Designing a nanobody against a DUF2949 protein

A phenylalanine sits amid the helices of this binding site, with acidic side chains close by. It belongs to the target, a DUF2949 domain-containing protein from Cyanophyceae, and the binder is a nanobody (VHH).

Target sequence: MPSQRQKQLIEFLQTELAVSSEAIAMGLRKAGQTTNLLPMALWQYGLVSTEQLSQIFDWLEEFGPAAP

Starting nanobody: QVQLQESGGGLVQAGGSLRLSCAASGNISNILRMGWYRQAPGKERELVASIMLGGYTKYADSVKGRFTISRDNAKNTVYLQMNSLKPEDTAVYYCAAIDAEGFVNWFLDGELYRYWGQGTQVTVSS

Co-folded model of the target and the binder:
């Protein structure tokens, strides 16, 4: 489900990358409240570094397609 | 719209080396990440290596220390240097890319990489 994948991404950001709840909230606002644009919005607005964006993509590659 | 063209595949004896190239063309200004996947007959496609804008790389455990991914930004080309090749490396190798525009989103269709090449065969004989 999309909400489950969104929750998993947000948990990764908070726990592994130490991205604050405030930064995530701002990223979601800039992404039009869609989590599918969140990594790009965070990076685009300087809320995560290029290295952190690479770590997000590394995680997405390991996670793979959505688990039902 | 991005087109990816692989080259450099072929037949090589175990212990040998090959260098794969992937040239990107089209609307390439926003390519953030490129990677190599491979698929052997009867097996699922698997990530081999990827490279991010800024030079950050990732490798599958099975190729770590033997393969090196690199990028020439001026030529919009990604390379995979494959050393110490083994018969189990035999597969079709595919280049893939993620861009920021018109992108495939992991949440929408489960595919992180939207653009794919046609593949190049690598065969490692014992």
């Amino acid at each position: 489900m999309p909400s489950q994948r969104q929750k998993q991404l947000i948990e990764f950001l908070q726990t592994e990358l130490a991205v604050s709840s405030e930064a995530i909230a701002m990223g979601l606002r800039k992404a039009g409240q869609t989590t599918n644009l969140l990594p790009m919005a965070l990076w685009q607005y300087g809320l995560v570094s290029t290295e952190q964006l690479s770590q997000i993509f590394d995680w997405l590659e390991e996670f793979g397609p959505a688990a039902p | 719209q991005v087109q990816l063209q692989e080259s450099g595949g072929g037949l090589v004896q175990a212990g040998g080396s090959l260098r794969l190239s992937c040239a990107a063309s089209g609307n390439i200004s926003n390519i953030l990440r490129m990677g190599w996947y491979r698929q052997a007959p009867g097996k699922e496609r698997e990530l081999v290596a990827s490279i991010m804008l800024g030079g950050y790389t990732k490798y599958a455990d099975s190729v770590k220390g033997r393969f090196t991914i690199s990028r020439d930004n001026a030529k919009n080309t990604v390379y995979l240097q494959m050393n110490s090749l083994k018969p189990e490396d035999t597969a079709v190798y595919y280049c893939a890319a993620i861009d920021a525009e018109g992108f495939v989103n992991w949440f929408l269709d489960g595919e992180l990489y939207r653009y794919w090449g046609q593949g190049t065969q690598v065969t490692v004989s014992s």

All structures and outcomes here are computed predictions, and none has been confirmed by experiment. Residues are numbered sequentially along each chain, not by an antibody scheme.

That phenylalanine, target F57, starts out surrounded by binder R33, M52, I98 and L112. Binder R33 and K58 form salt bridges with the nearby acids, while W106 and F107 in the CDR3 loop reach target R5. Each variant mutates the incumbent, the best binder so far, and is compared with it.

1. True or false: L53I+N105S would favor predicted binding. False; it is about the same, and the starting design stays. In CDR2, I53 keeps the leucine's contact with target W43 and adds T50, while position 105 has no steady partner either way. The site beside W43 seems to accept either branched hydrocarbon.

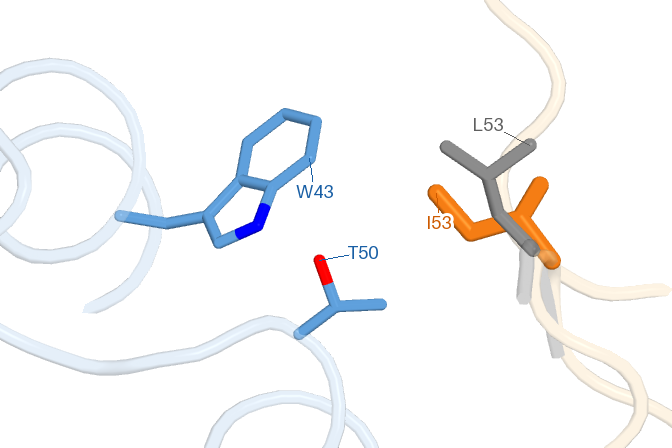
Binder L53I beside target W43 and T50, with the old side chain gray, the new one orange and target residues blue. In every panel, a dashed line is a polar contact in that particular model; only those that persist from model to model count as bonds in the text.

2. If I introduce K58R+F103V, does predicted binding go down? No, it goes up, and this variant becomes the incumbent. In CDR2, R58 keeps the salt bridge to target E61 but gives up the one to E62. In CDR3, position 103 moves from target L37 to F57, and W106 gains hydrogen bonds to the backbone of target L60 and F63. The smaller valine may let the loop settle better, though neither mutation is tested alone.

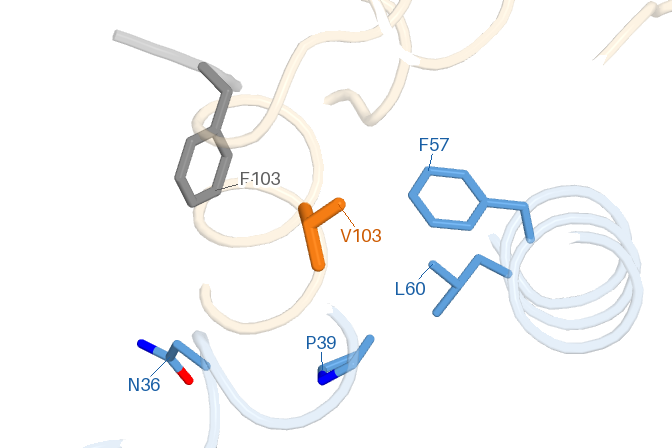
Binder F103V with target N36, P39, F57 and L60, the old binder laid onto the new pose.

3. Is predicted binding impaired by R58K+W106F? Yes, it is impaired. Binder K58 pairs with target E62 instead of E61. Binder F106 still rests against target R5, W59, L60 and F63, but lacks tryptophan's ring NH and loses the hydrogen bonds to the L60 and F63 backbone. Either change could be responsible.

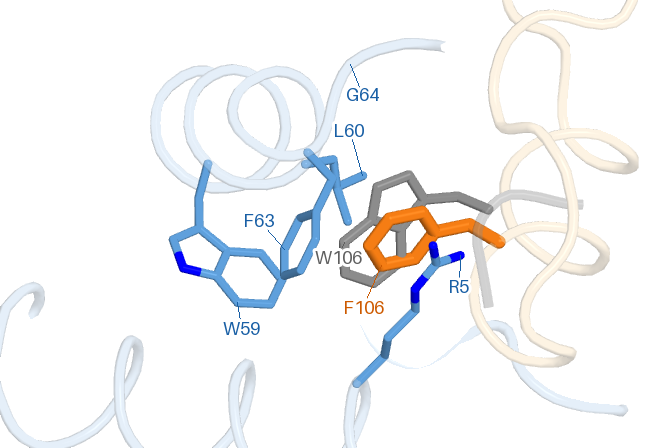
Binder W106F with target R5, W59, L60, F63 and G64.

4. True or false: relative to the incumbent, L32K+Y113F would favor modelled binding. False; it is strongly disfavored. In CDR1, K32 lies against target M40 and F57 as leucine does, bringing a charge onto a greasy surface. In CDR3, F113 lacks the hydroxyl for tyrosine's hydrogen bond to target E61 and loses steady contact. Both are plausible costs.

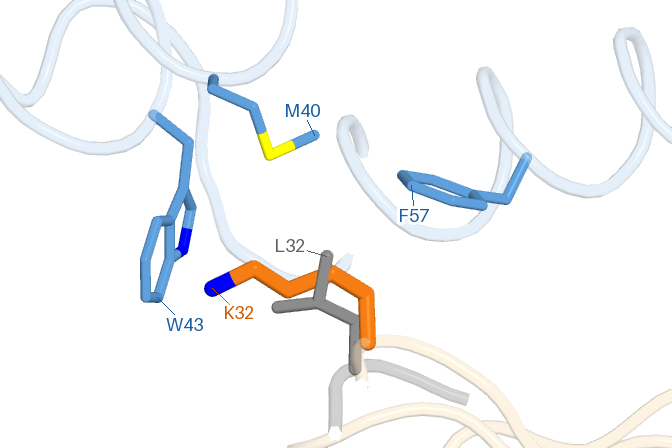
Binder L32K with target M40, W43 and F57.

5. So if I introduce R33H+Y113H, does computed binding go down? Yes, it drops sharply. In the incumbent, CDR1's R33 forms salt bridges with target D58 and E61, and binder Y113 also hydrogen-bonds to E61. The variant cannot be placed reliably, but the shorter, mostly neutral histidines probably serve these acids poorly.

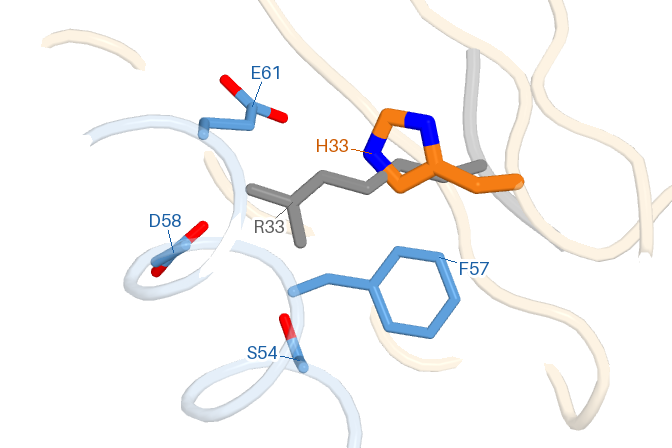
Binder R33H with target S54, F57, D58 and E61.

6. Is binding expected to suffer from M52E+F107V? Yes, severely. Binder M52 in CDR2 ordinarily lies against target L53, S54 and F57, while binder F107 covers target R5, Q6, L9 and N36. The new arrangement is uncertain. Glutamate may be costly to bury, and valine may be too small to replace the ring.

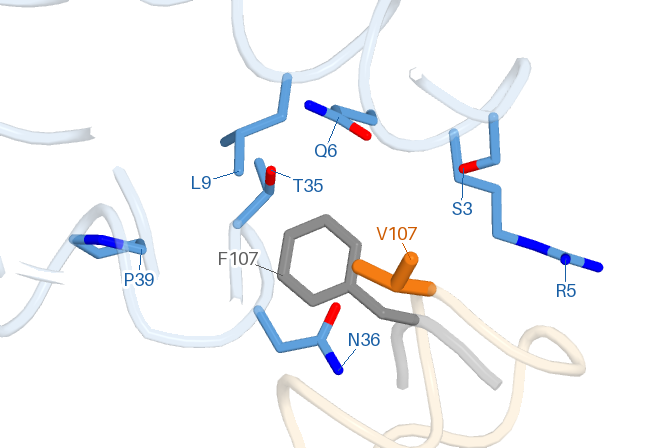
Binder F107V with target S3, R5, Q6, L9, T35, N36 and P39.

7. True or false: M52I+V103L would improve predicted binding. False; it weakens it. Binder I52 keeps target L53 and S54 but no longer reaches F57, and binder L103 leaves F57 for target L37. Both mutations preserve hydrophobicity, so the shape of the fit around F57 seems to matter too.

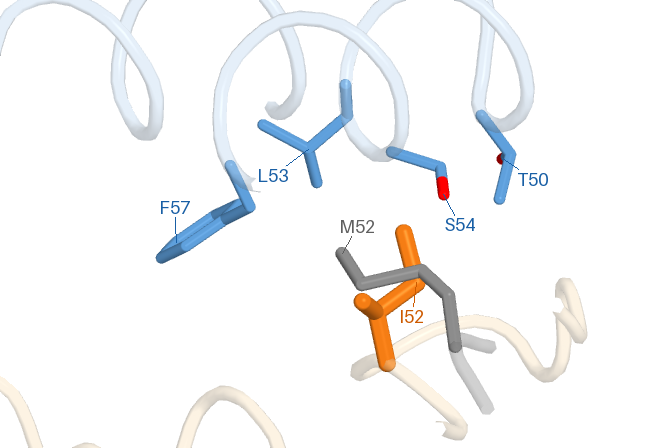
Binder M52I with target T50, L53, S54 and F57.

8. If I introduce I98K+L108W, does modelled binding go down? Yes, a long way. Of these CDR3 residues, I98 rests on target F57 in the incumbent, and L108 only grazes target N36. No dependable structure emerges for the variant, so a charge beside F57 and crowding by tryptophan are only possible explanations.

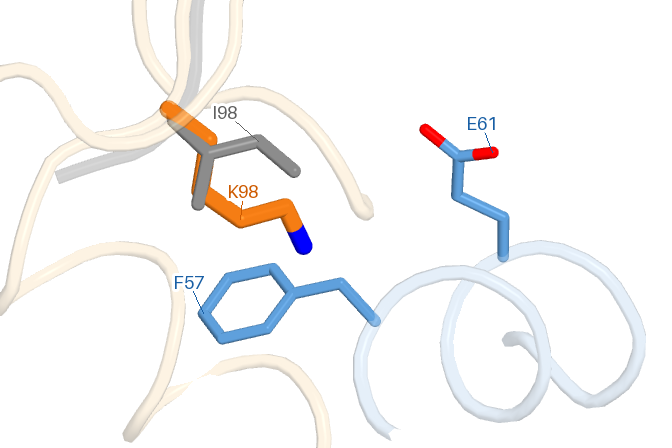
Binder I98K with target F57 and E61, the variant laid onto the earlier design's pose.

9. Is predicted binding impaired by L32D+R58D? Yes, greatly. One aspartate replaces the leucine on target M40 and F57, and the other replaces the arginine paired with target E61. Their contacts cannot be trusted, but lost hydrophobic packing and repulsion between acids are both likely.

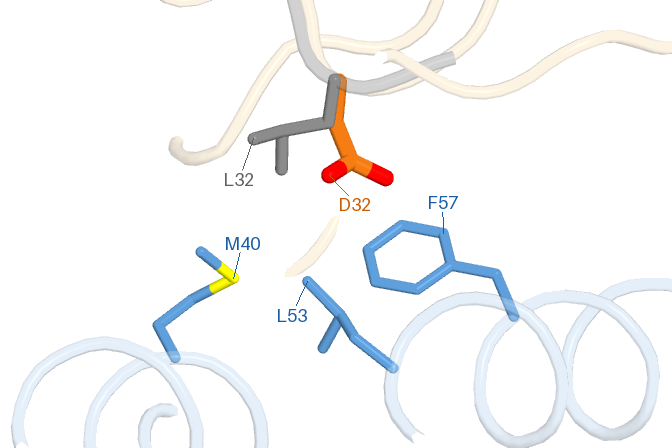
Binder L32D with target M40, L53 and F57, the variant laid onto the earlier design's pose.

10. True or false: S50R+Y56M would favor computed binding. False; it is far weaker. In CDR2, R50 replaces serine's hydrogen bond to target E61 with salt bridges to target D58 and E61, while binder R58 loses its own bridge to E61. Binder M56 keeps target E51 and S54 but loses T50. The long arginine may compete for acids that already have partners.

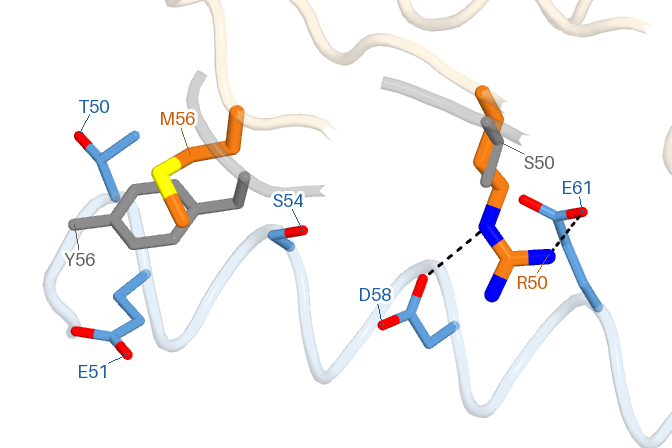
Binder S50R+Y56M with target T50, E51, S54, D58 and E61.

11. So if I introduce L53I+L112G, does predicted binding go down? Yes, it drops. Binder I53 still meets target W43, but G112 in CDR3 has no side chain to lay against target L60 and E61, and binder I98 loses target F57. Since L53I is tolerated in variant 1, the glycine is the likelier cause.

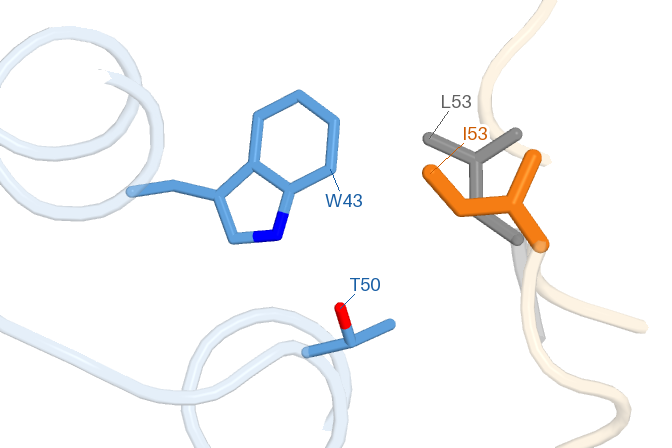
Binder L53I with target W43 and T50.

12. Is modelled binding impaired by Y56F+W106F? No, it is roughly preserved, and the incumbent stays. Binder F56 keeps target T50, E51 and S54, so the hydroxyl looks dispensable. Binder F106 again loses tryptophan's side-chain hydrogen bonds, while the backbones of binder F107 and G110 gain bonds to target S3 and R5. This points toward R58K as the cost in variant 3, without proving it.

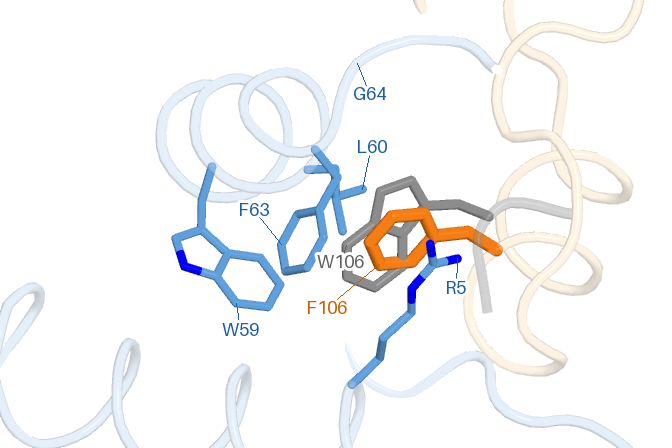
Binder W106F with target R5, W59, L60, F63 and G64.

13. True or false: S50R+F107W would strengthen predicted binding. False; it falls steeply. Larger residues replace both the serine bonded to target E61 and the ring lying on target R5, Q6, L9 and N36. Either spot may be overcrowded, but the complex is too uncertain to show which.

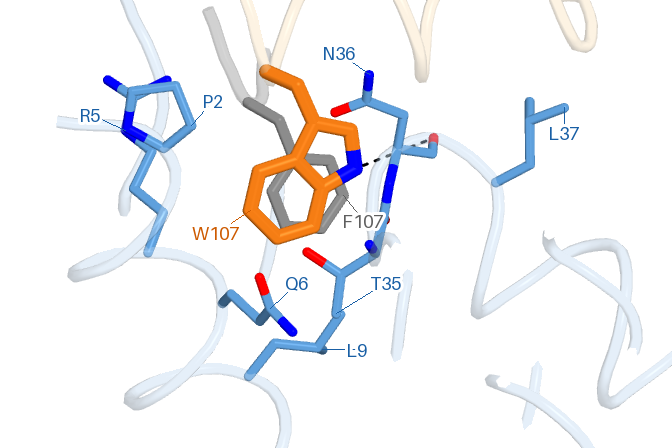
Binder F107W with target P2, R5, Q6, L9, T35, N36 and L37.

14. If I introduce S50K+I98M, does computed binding go down? Yes, it drops heavily. Binder M98 keeps the contact with target F57. Binder K50 bridges to target D58 and E61, and binder R58 again loses E61. The echo of variant 10 suggests that a long cation at position 50 disturbs the existing network, though it is never tested alone.

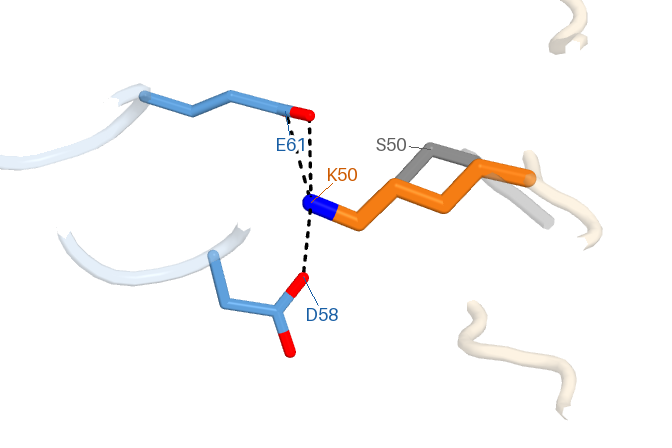
Binder S50K with target D58 and E61.

15. Is predicted binding impaired by L53I+E111W? Not at all; it is greatly enhanced, and this variant becomes the incumbent. In CDR3, E111 has no steady partner, whereas W111 lies along the target's tail at P65, A66, A67 and P68. Binder Y37 in the framework also gains target A67. Aromatic rings pack well on proline and alanine, and binder I53 simply keeps target W43, so the tryptophan is the more probable source of the gain.

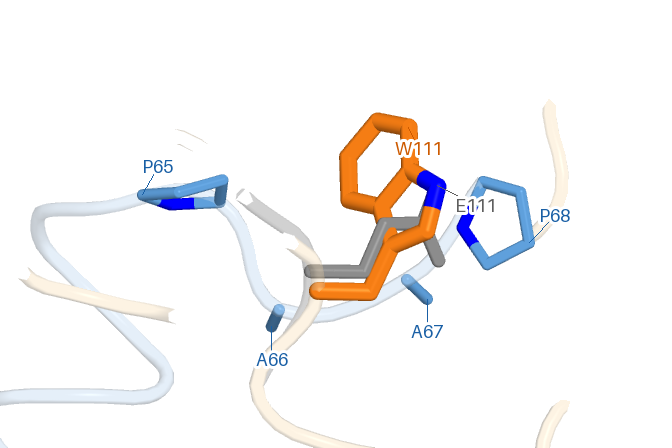
Binder E111W with target P65, A66, A67 and P68.

16. True or false: R33Y+V103W would favor modelled binding. False; it is much weaker, with no reliable placement of the binder. Tyrosine cannot reproduce the salt bridges from binder R33 to target D58 and E61. Tryptophan may also overfill the space that binder V103 occupies among target P39, F57 and L60.

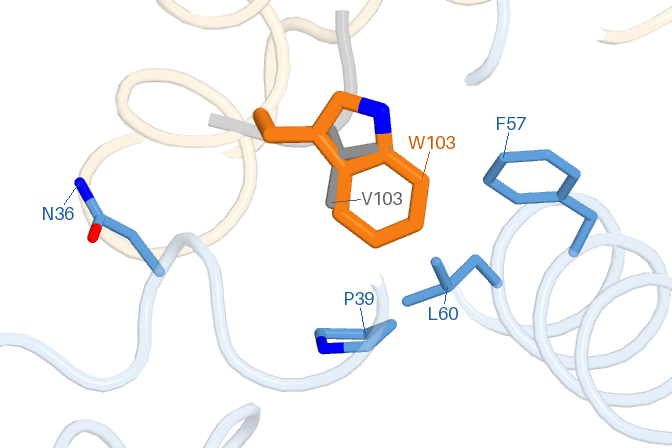
Binder V103W with target N36, P39, F57 and L60.

17. So if I introduce D109S+L112V, does predicted binding go down? Yes, it drops. In CDR3, S109 gives up aspartate's salt bridge to target R5 and only brushes it. Binder V112 keeps target L60 but loses E61 and the backbone hydrogen bonds with target P65 and A66. Either loss could loosen the loop's hold.

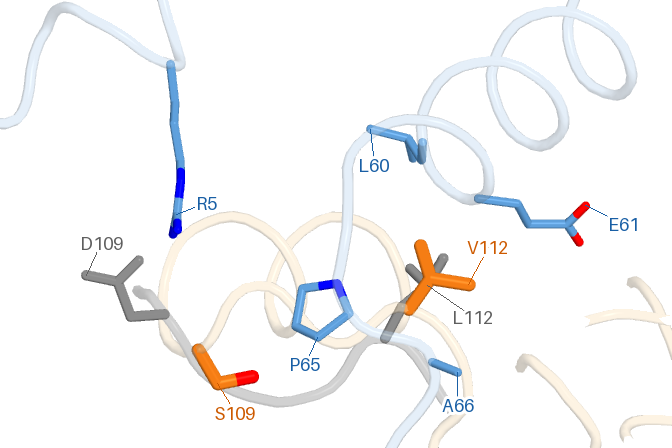
Binder D109S+L112V with target R5, L60, E61, P65 and A66.

The best design overall is variant 15, which carries L53I+K58R+F103V+E111W. It is predicted to bind far better than the start, and its interface is modelled with confidence.

Final nanobody: QVQLQESGGGLVQAGGSLRLSCAASGNISNILRMGWYRQAPGKERELVASIMIGGYTRYADSVKGRFTISRDNAKNTVYLQMNSLKPEDTAVYYCAAIDAEGVVNWFLDGWLYRYWGQGTQVTVSS

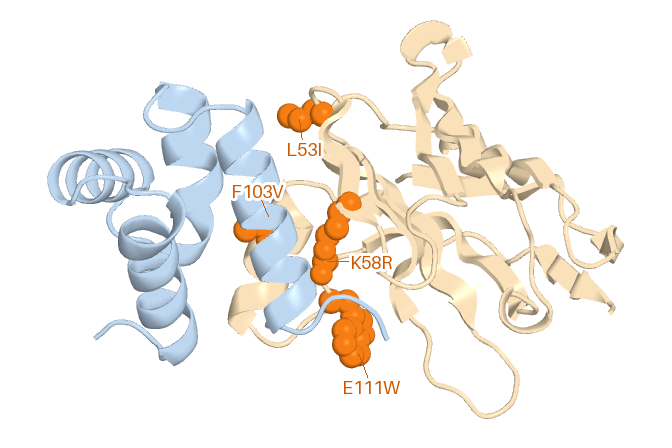
The whole final complex, with the target pale blue, the binder pale orange and the side chains of L53I+K58R+F103V+E111W as orange spheres.

The predictions favor a close hydrophobic fit around target F57, supplied by binder L32, M52, I98 and a small V103. Beside it, target D58, E61 and E62 are best met by binder arginines at 33 and 58, with S50 and Y113 hydrogen-bonding to E61. The edge is more forgiving: binder position 53 appears to accept leucine or isoleucine, and 56 tyrosine or phenylalanine.

In CDR3, they favor an aromatic ring at 106, phenylalanine at 107 and aspartate at 109 around target R5, with W111 and L112 holding the target's tail. Because the mutations come in pairs, these preferences for single positions are inferences. The predictions argue against adding charges to the hydrophobic patch, facing the target's acids with another acid, enlarging binder 103, shrinking 112, or placing a long cation at 50, even when it forms new salt bridges.